Q: What are the two sequences?

A: The target, a response regulator transcription factor from Betaproteobacteria (possibly just one domain), is: MTERITILVVEDQDFMRRALRDLLQSAYPDAAIIEAADGARALELCRSRSPQLVLMDVGLSDANGVDLTAQIKEMLPETAVIVVSQHAGQTYVERAGAAGAFAYITKDSVYRELLPTVCRALGPAVSGGGHRDPQ

The starting binder, a nanobody numbered sequentially rather than by an antibody scheme, is: EVQLVESGGGLVQTGGSLRLSCTASGSISSILVIGWYRQVPGTQYELVAGIFGEDITIYEDSVKGRFTISRDNAKNTLYLQMNSLKPEDTGMYYCAGLDKSSYSPSWGQGTQVTVSS

Here is the predicted structure of the unmutated complex.
């Protein structure tokens, strides 16, 4: 049996956060999908739960998600961070990459691009053991 | 701002069917996620069925196989086909979605579904 994957969704808009959780839970039924509505809670959950993947909204009420990405990557170098933003443009993509983000997705395209991007970030054997068991 | 208006609720016997409609004032394709929600007595709304992006559909476990969500972009209308209805399906059903330009949710006023035993 593979170990349970933990995915953290960081988004301050309640409707959007719940929608992303529902999408991820549907695609990864055995994963623990945990949520944070602000940056302080996100960092707290990263310390206590060590998620394998973080979906990070840039425009949080208490913090900038790109700055949080840098903090999370310093704390958890193996954790993949996918940045989600209303902003398009090369400057934003470059800043997210410099902070250590695995990918940058615009909110216009999030539902089209999220699941393929998560699949790439988690890789073929993303559980703690690195073993796939299709049983 | 997108405005959503539900219709199609009513009284039906156990085992019966209803089709709910939700018409949007703007383009329904500008909505990042749109779906049907029902109010849990006391506190909160739960997703019954939703369309995420263009064609990803999600159903709450208790309605899988009985309910079908669909969208007609030309008519700016979201549908919920509700079959094999049970008394537990009784409730106020709301159409809701997140408009991508305003990043703000829109909720309809609701349509009542009542399933008699």
């Amino acid at each position: 049996m593979t170990e349970r994957i933990t995915i953290l969704v960081v988004e301050d808009q309640d409707f959007m956060r719940r929608a992303l959780r529902d999408l991820l839970q549907s695609a990864y039924p055995d994963a623990a999908i945990i949520e944070a509505a602000d940056g302080a809670r996100a960092l707290e959950l990263c310390r206590s739960r060590s998620p394998q993947l973080v979906l990070m909204d840039v425009g949080l009420s208490d913090a900038n998600g790109v700055d949080l990405t840098a903090q999370i990557k310093e704390m958890l170098p193996e954790t993949a961070v996918i940045v989600v933003s209303q902003h398009a443009g090369q400057t934003y993509v470059e800043r997210a990459g410099a902070a250590g983000a695995f990918a940058y997705i615009t909110k216009d395209s999030v539902y089209r691009e999220l699941l393929p991007t998560v699949c790439r970030a988690l890789g073929p054997a993303v559980s703690g053991g690195g073993h796939r068991d299709p049983q | 701002e997108v405005q959503l208006v539900e219709s199609g609720g009513g009284l039906v016997q156990t085992g019966g069917s209803l089709r709910l409609s939700c018409t949007a004032s703007g383009s329904i394709s500008s909505i990042l996620v749109i779906g049907w929600y029902r109010q849990v007595p006391g506190t909160q709304y739960e997703l019954v069925a939703g369309i995420f992006g263009e064609d990803i559909t999600i159903y709450e476990d208790s309605v899988k196989g009985r309910f079908t969500i669909s969208r007609d972009n030309a008519k700016n209308t979201l549908y919920l086909q509700m079959n094999s209805l049970k008394p537990e399906d009784t409730g106020m059903y709301y159409c809701a979605g997140l408009d991508k330009s305003s990043y703000s949710p829109s909720w309809g006023q609701g349509t009542q579904v009542t399933v008699s035993s």

Q: Where does the nanobody sit?

A: On a mostly helical surface. Target Phe15 is surrounded by binder Val33 from CDR1, Ala96, Leu98 and Pro105 from CDR3, and framework Tyr37 and Trp107. CDR2 lies against target Ala19, Leu23, Ser26 and Tyr111, while binder Tyr103 reaches a polar patch around target Glu11 and Lys107. Every structure and outcome here is computed, with no binding measured. Each mutant is made from, and compared with, the incumbent, the best binder so far.

Q: What do Phe52→Ile and Ile56→Leu do in CDR2?

A: They bring a large predicted loss. Phe52 rests against target Ala19, Leu23 and Tyr111, while Ile56 only grazes the last two. The mutant cannot be placed reliably, so its contacts are unknown. The smaller isoleucine may leave that hydrophobic patch underfilled.

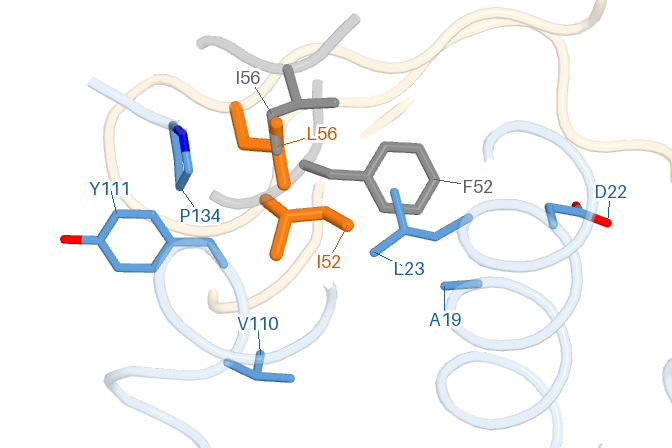
Phe52→Ile and Ile56→Leu near target Ala19, Leu23 and Tyr111, with old side chains gray, new ones orange and target residues blue. Dashes in these pictures mark polar contacts in a single prediction; a bond that most other predictions lack is treated as absent in the text.

Q: What about Gly53→Ile with Gly97→Phe?

A: The pair is predicted to destabilize the complex greatly, leaving no dependable pose. Gly53 in CDR2 brushes target Tyr111, and Gly97 in CDR3 brushes target Phe15. Either site may lack room for a side chain or need glycine's backbone freedom.

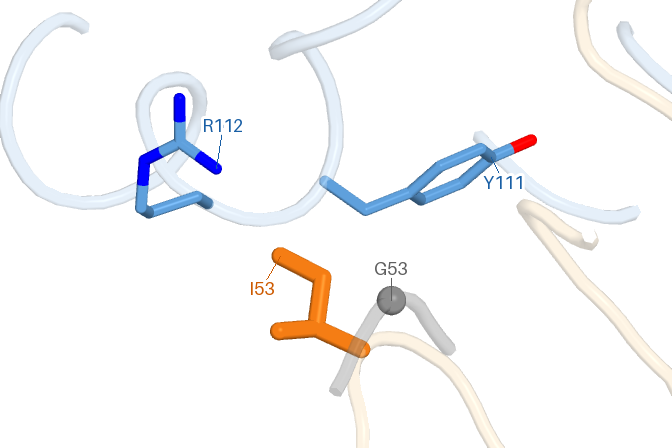
Gly53→Ile beside target Tyr111 and Arg112.

Q: And Phe52→Tyr with Tyr103→Leu?

A: This is a far poorer predicted binder, with an uncertain placement. Tyr103 hydrogen-bonds to target Glu11 and Lys107 and lies against target Gln13, Met16 and Gln86. Leucine's side chain cannot hydrogen-bond, and tyrosine at 52 brings a hydroxyl to a nonpolar patch. Either could be costly.

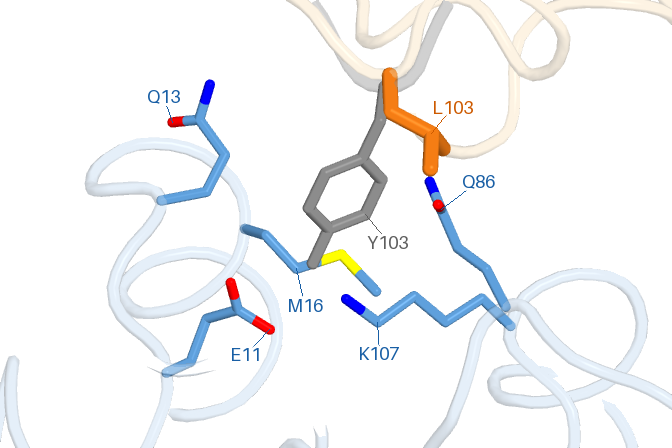
Tyr103→Leu, overlaid on the incumbent's pose, with target Glu11, Gln86 and Lys107.

Q: How do Leu32→Val, Lys100→Arg, Tyr103→Val and Pro105→Gly fare?

A: The predicted effect is strongly negative, and no convincing complex forms. Three contacting side chains shrink: Leu32 on target Tyr111, Tyr103 at the polar patch and Pro105 on target Phe15. That plausibly outweighs the conservative swap of Lys100, which only skims target Asp108.

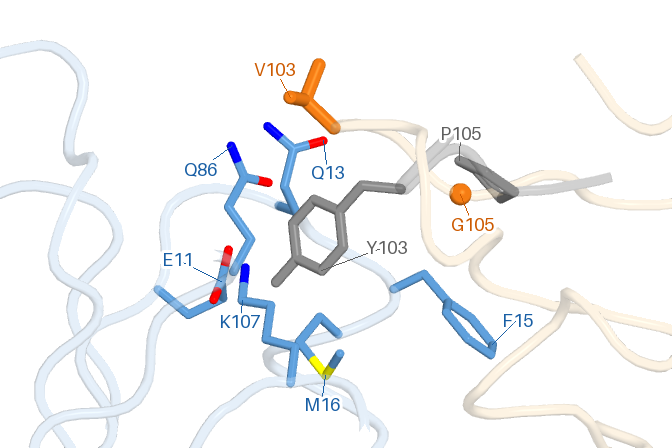
Tyr103→Val and Pro105→Gly near target Glu11, Phe15 and Lys107.

Q: What comes of Ile58→Met, Leu98→Phe, Ser104→Asn and Pro105→His?

A: Together they are predicted to be very harmful. In the incumbent, Ile58 meets target Leu23 and Ser26, Ser104 grazes target Gln13, and Leu98 and Pro105 flank target Phe15. Two aromatic rings might crowd that phenylalanine, though there is no trustworthy pose to show it.

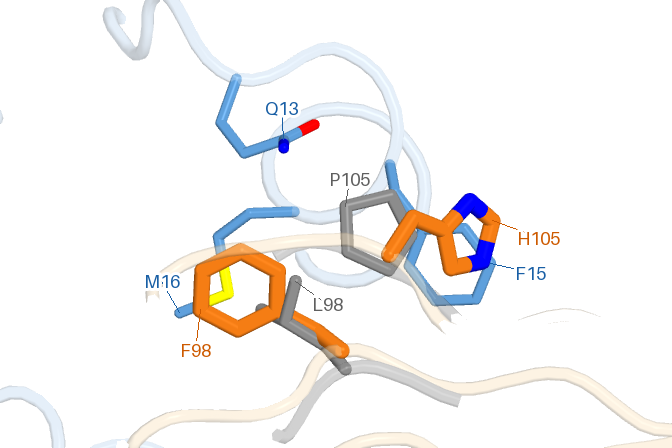
Leu98→Phe and Pro105→His, overlaid on the incumbent's pose, with target Phe15 and Met16.

Q: What about Phe52→Trp with Glu54→Pro?

A: That gives a predicted gain, and the mutant becomes the incumbent. Trp52 keeps target Ala19 and Leu23 and, in place of Tyr111, reaches Met16, Leu20 and Val110. Pro54 settles against target Tyr111, where Glu54 has no lasting contact. The larger ring probably fills the hydrophobic patch better, although proline may share the credit.

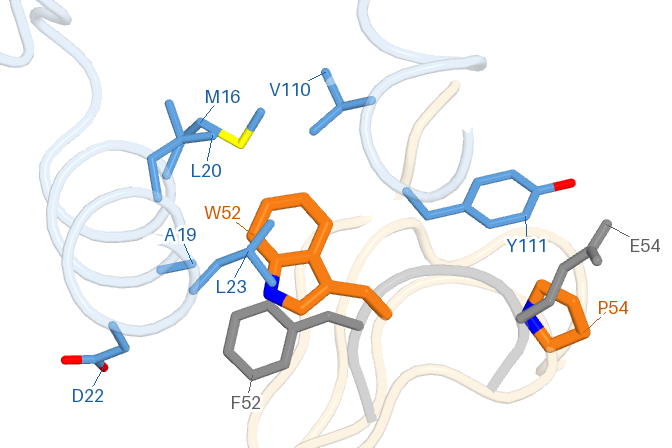
Phe52→Trp and Glu54→Pro among target Met16, Leu20, Val110 and Tyr111.

Q: With Trp52 and Pro54 in place, what do Ile58→Leu and Lys100→Arg do?

A: The result is a poorer predicted binder. Leu58 keeps target Leu23 and adds Asp22. Arg100 forms a salt bridge with target Asp108, which lysine hardly touches. Binder Leu32 gains target Val110 and Tyr111, while binder Tyr103 loses target Gln13. These mostly added contacts do not explain the loss.

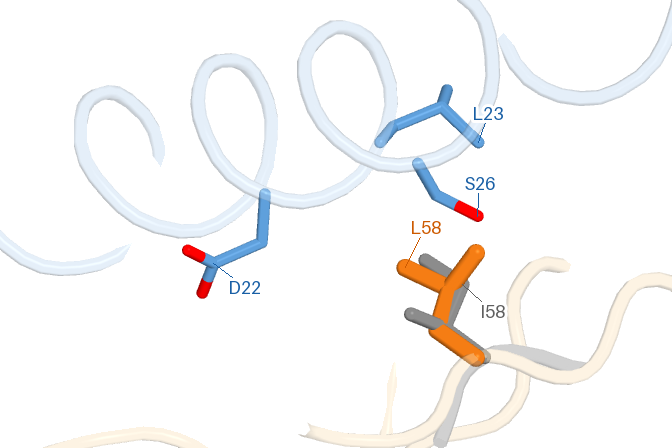
Ile58→Leu beside target Asp22, Leu23 and Ser26.

Q: And Ile58→Leu with Ser102→Thr and Ser104→Arg?

A: The predicted loss is large. Leu58 again touches target Asp22 and Leu23. Position 102 has no steady target contact before or after, and Arg104 gives up serine's faint touch on target Gln13. Little here accounts for the drop, though Leu58 is common to both losses.

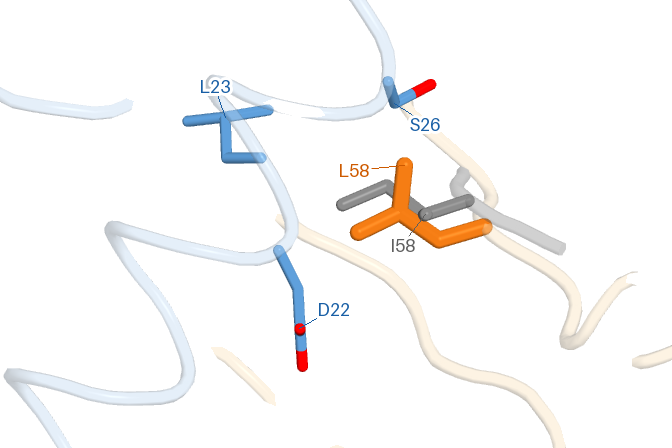
Ile58→Leu with target Asp22, Leu23 and Ser26.

Q: What if Ile58→Leu comes with Gly53→Arg and Ser104→Gly?

A: The set is predicted to destabilize the complex severely, and the pose becomes unreliable. Besides altering the contact with target Leu23, it puts a long, charged side chain near target Tyr111 and may loosen CDR3 near target Gln13. The cause cannot be singled out.

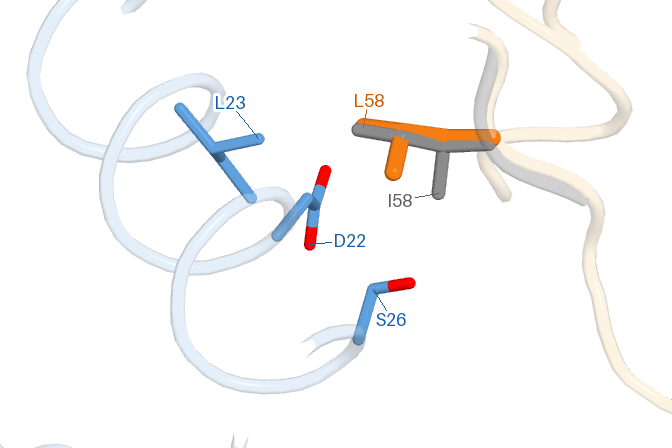
Ile58→Leu, overlaid on the incumbent's pose, near target Asp22, Leu23 and Ser26.

Q: How about Pro54→Trp, Ile58→Thr and Gly97→Trp?

A: The predicted effect is heavily negative, with no credible placement. Threonine offers target Leu23 less hydrophobic surface than isoleucine, and the tryptophans may be too bulky beside target Tyr111 and Phe15.

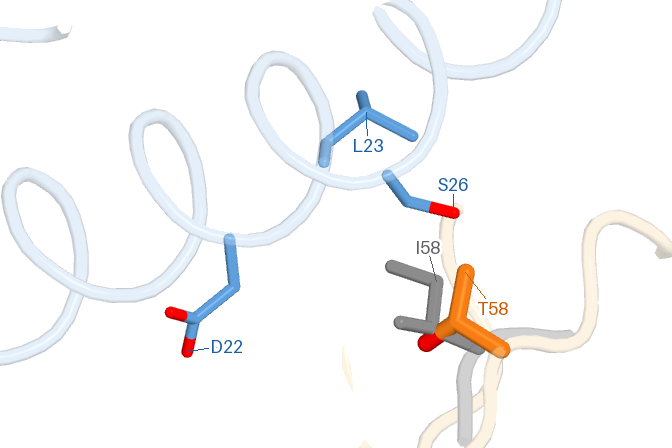
Ile58→Thr, overlaid on the incumbent's pose, near target Asp22, Leu23 and Ser26.

Q: What do Pro54→Glu, Ile56→Leu and Pro105→Glu do?

A: They are predicted to be helpful, and all three pass into the new incumbent. Leu56 sits against target Leu23 and Tyr111, which isoleucine only brushes. Glu54 and Glu105 keep the prolines' contacts with target Tyr111 and Phe15, presumably through their methylene groups, and binder Leu32 picks up target Lys107. Leucine's closer fit is a plausible reason, and its presence here points to Ile52 as the problem in the first mutant.

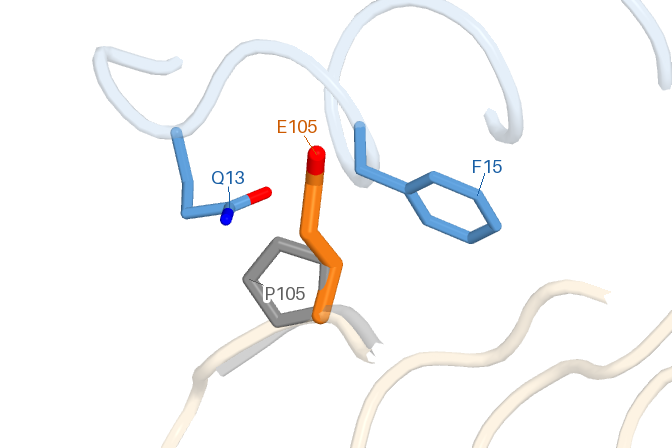
Pro105→Glu beside target Gln13 and Phe15.

Q: What about Leu32→Ile, Glu54→Gly, Tyr103→Phe and Glu105→Leu?

A: This is a much poorer predicted binder, without a settled pose. Phenylalanine lacks the hydroxyl that probably links Tyr103 to target Glu11 and Lys107, and glycine removes the side chain on target Tyr111. The other two mutations reshape residues touching target Lys107, Asp108 and Phe15, so the hydroxyl's share is unknown.

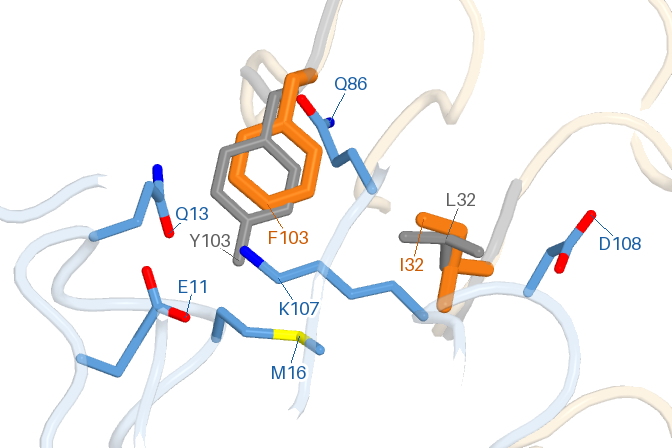
Tyr103→Phe and Leu32→Ile, overlaid on the incumbent's pose, with target Glu11, Lys107 and Asp108.

Q: And Leu56→Ala, Ala96→Arg and Leu98→Gln?

A: They bring a steep predicted loss and no reliable complex. Alanine probably falls short of target Leu23 and Tyr111, while arginine and glutamine put charged and polar groups where nonpolar ones cover target Phe15 and Met16.

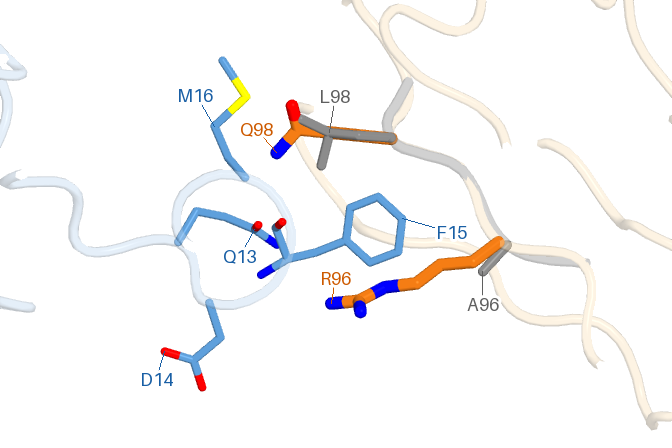
Leu98→Gln and Ala96→Arg, overlaid on the incumbent's pose, with target Phe15 and Met16.

Q: How do Ile31→Phe, Glu54→Pro, Lys100→Arg and Ser104→Arg fare?

A: The four are predicted to stabilize the complex, making this mutant the incumbent. Lys100 only grazes target Gln86, whereas Arg100 lies against target Asp108 and forms a salt bridge with it. Pro54 keeps the contact with target Tyr111, and neither Phe31 nor Arg104 steadily touches the target. The salt bridge is the clearest addition, but it also appears in a loss alongside Leu58, so it guarantees nothing.

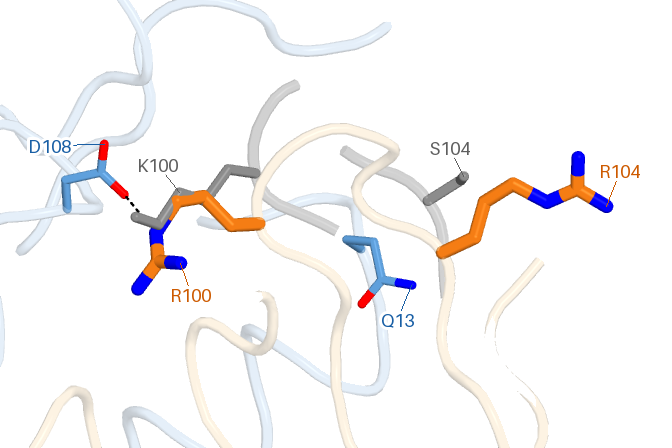
Lys100→Arg and Ser104→Arg with target Gln13 and Asp108.

Q: What do Leu32→Tyr, Ala96→Tyr and Glu105→His do?

A: They are predicted to be very harmful, leaving the placement in doubt. Leu32 fits against target Met16, Lys107 and Asp108, and the other two border target Phe15. Aromatic rings may not fit these spaces.

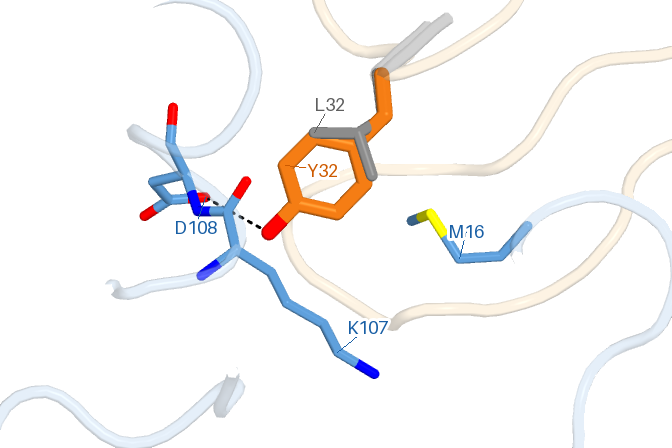
Leu32→Tyr near target Met16, Lys107 and Asp108.

Q: What about Gly97→Val, Leu98→Arg and Arg100→Tyr?

A: The predicted effect is sharply negative, with no dependable pose. Tyrosine cannot keep the salt bridge to target Asp108, arginine brings charge to target Phe15 and Met16, and valine may strain the loop at 97.

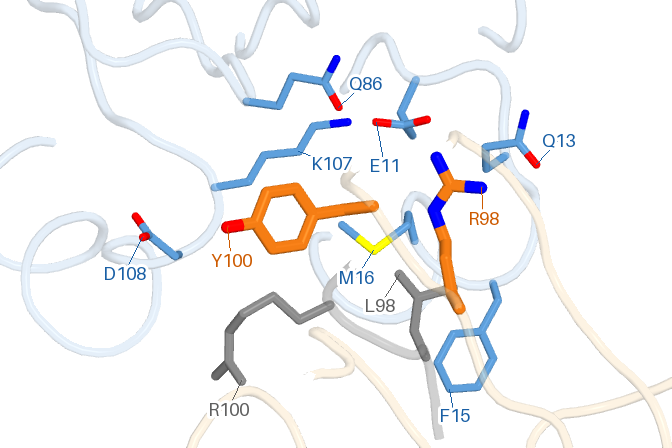
Leu98→Arg and Arg100→Tyr near target Phe15, Met16 and Asp108.

Q: And Leu56→Tyr, Thr57→Arg, Ala96→Pro and Gly97→Ala?

A: They give a large predicted loss, and the nanobody shifts. Tyr56 keeps target Leu23, trades Tyr111 for Leu115 and hydrogen-bonds to Ser26. Arg57, like threonine, makes no steady contact, while Pro96 still meets target Phe15 and Ala97 still grazes it. Binder Tyr37 gains a hydrogen bond to target Asp22, and binder Leu32 swaps target Lys107 for Val110 and Tyr111. Binder Ile58 loses target Asp22, and Arg100 no longer rests on target Asp108. The new contacts apparently fail to offset the displaced ones.

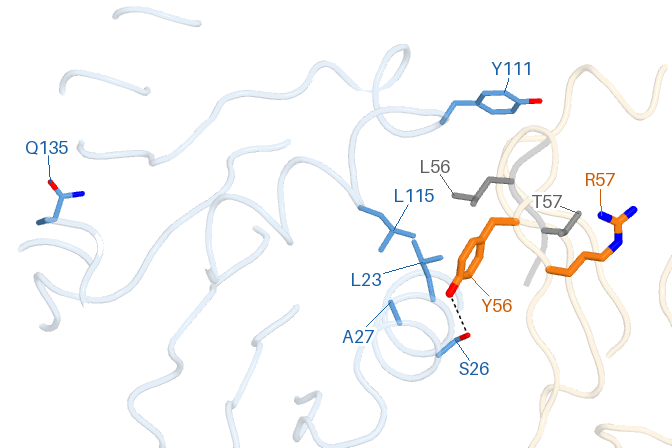
Leu56→Tyr and Thr57→Arg near target Leu23, Ser26, Tyr111 and Leu115.

Q: Which design is best overall?

A: The incumbent, carrying Ile31→Phe, Phe52→Trp, Glu54→Pro, Ile56→Leu, Lys100→Arg, Ser104→Arg and Pro105→Glu, is a far better predicted binder than the start, with a confidently modelled interface.

Its sequence is: EVQLVESGGGLVQTGGSLRLSCTASGSISSFLVIGWYRQVPGTQYELVAGIWGPDLTIYEDSVKGRFTISRDNAKNTLYLQMNSLKPEDTGMYYCAGLDRSSYRESWGQGTQVTVSS

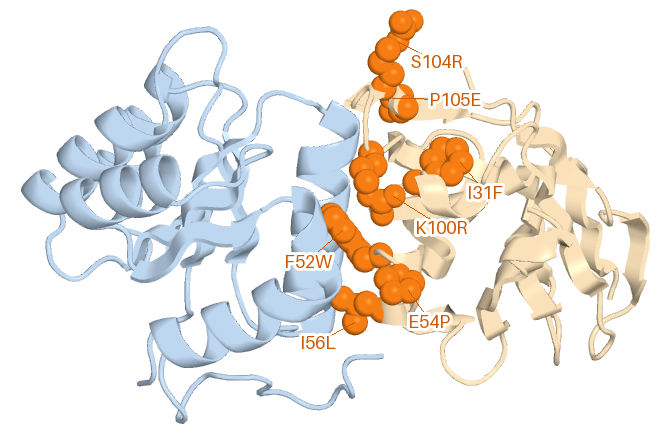
The final complex, with the target pale blue, the binder pale orange and side chains that differ from the start as orange spheres.

Q: What does this target want from a binder?

A: The predictions favor broad hydrophobic coverage of two patches. Target Phe15 is enclosed by binder Val33, Tyr37, Ala96, Leu98, Glu105 and Trp107, with a small residue at 96 and an aliphatic one at 98 preferred. The patch around target Ala19, Leu23 and Tyr111 suits a large tryptophan at 52, supported by Leu56, Ile58 and either proline or glutamate at 54.

At the polar edge, they favor binder Leu32, Arg100 paired with target Asp108, and Tyr103. That tyrosine ends up against target Gln86 and Lys107 without its earlier hydrogen bonds, so its shape may matter too.

They disfavor replacing binder Gly53, Gly97, Ile58 or Tyr103, and adding bulk or polarity at 96 and 98. Since every mutant combines mutations, these preferences are inferred from patterns rather than isolated effects.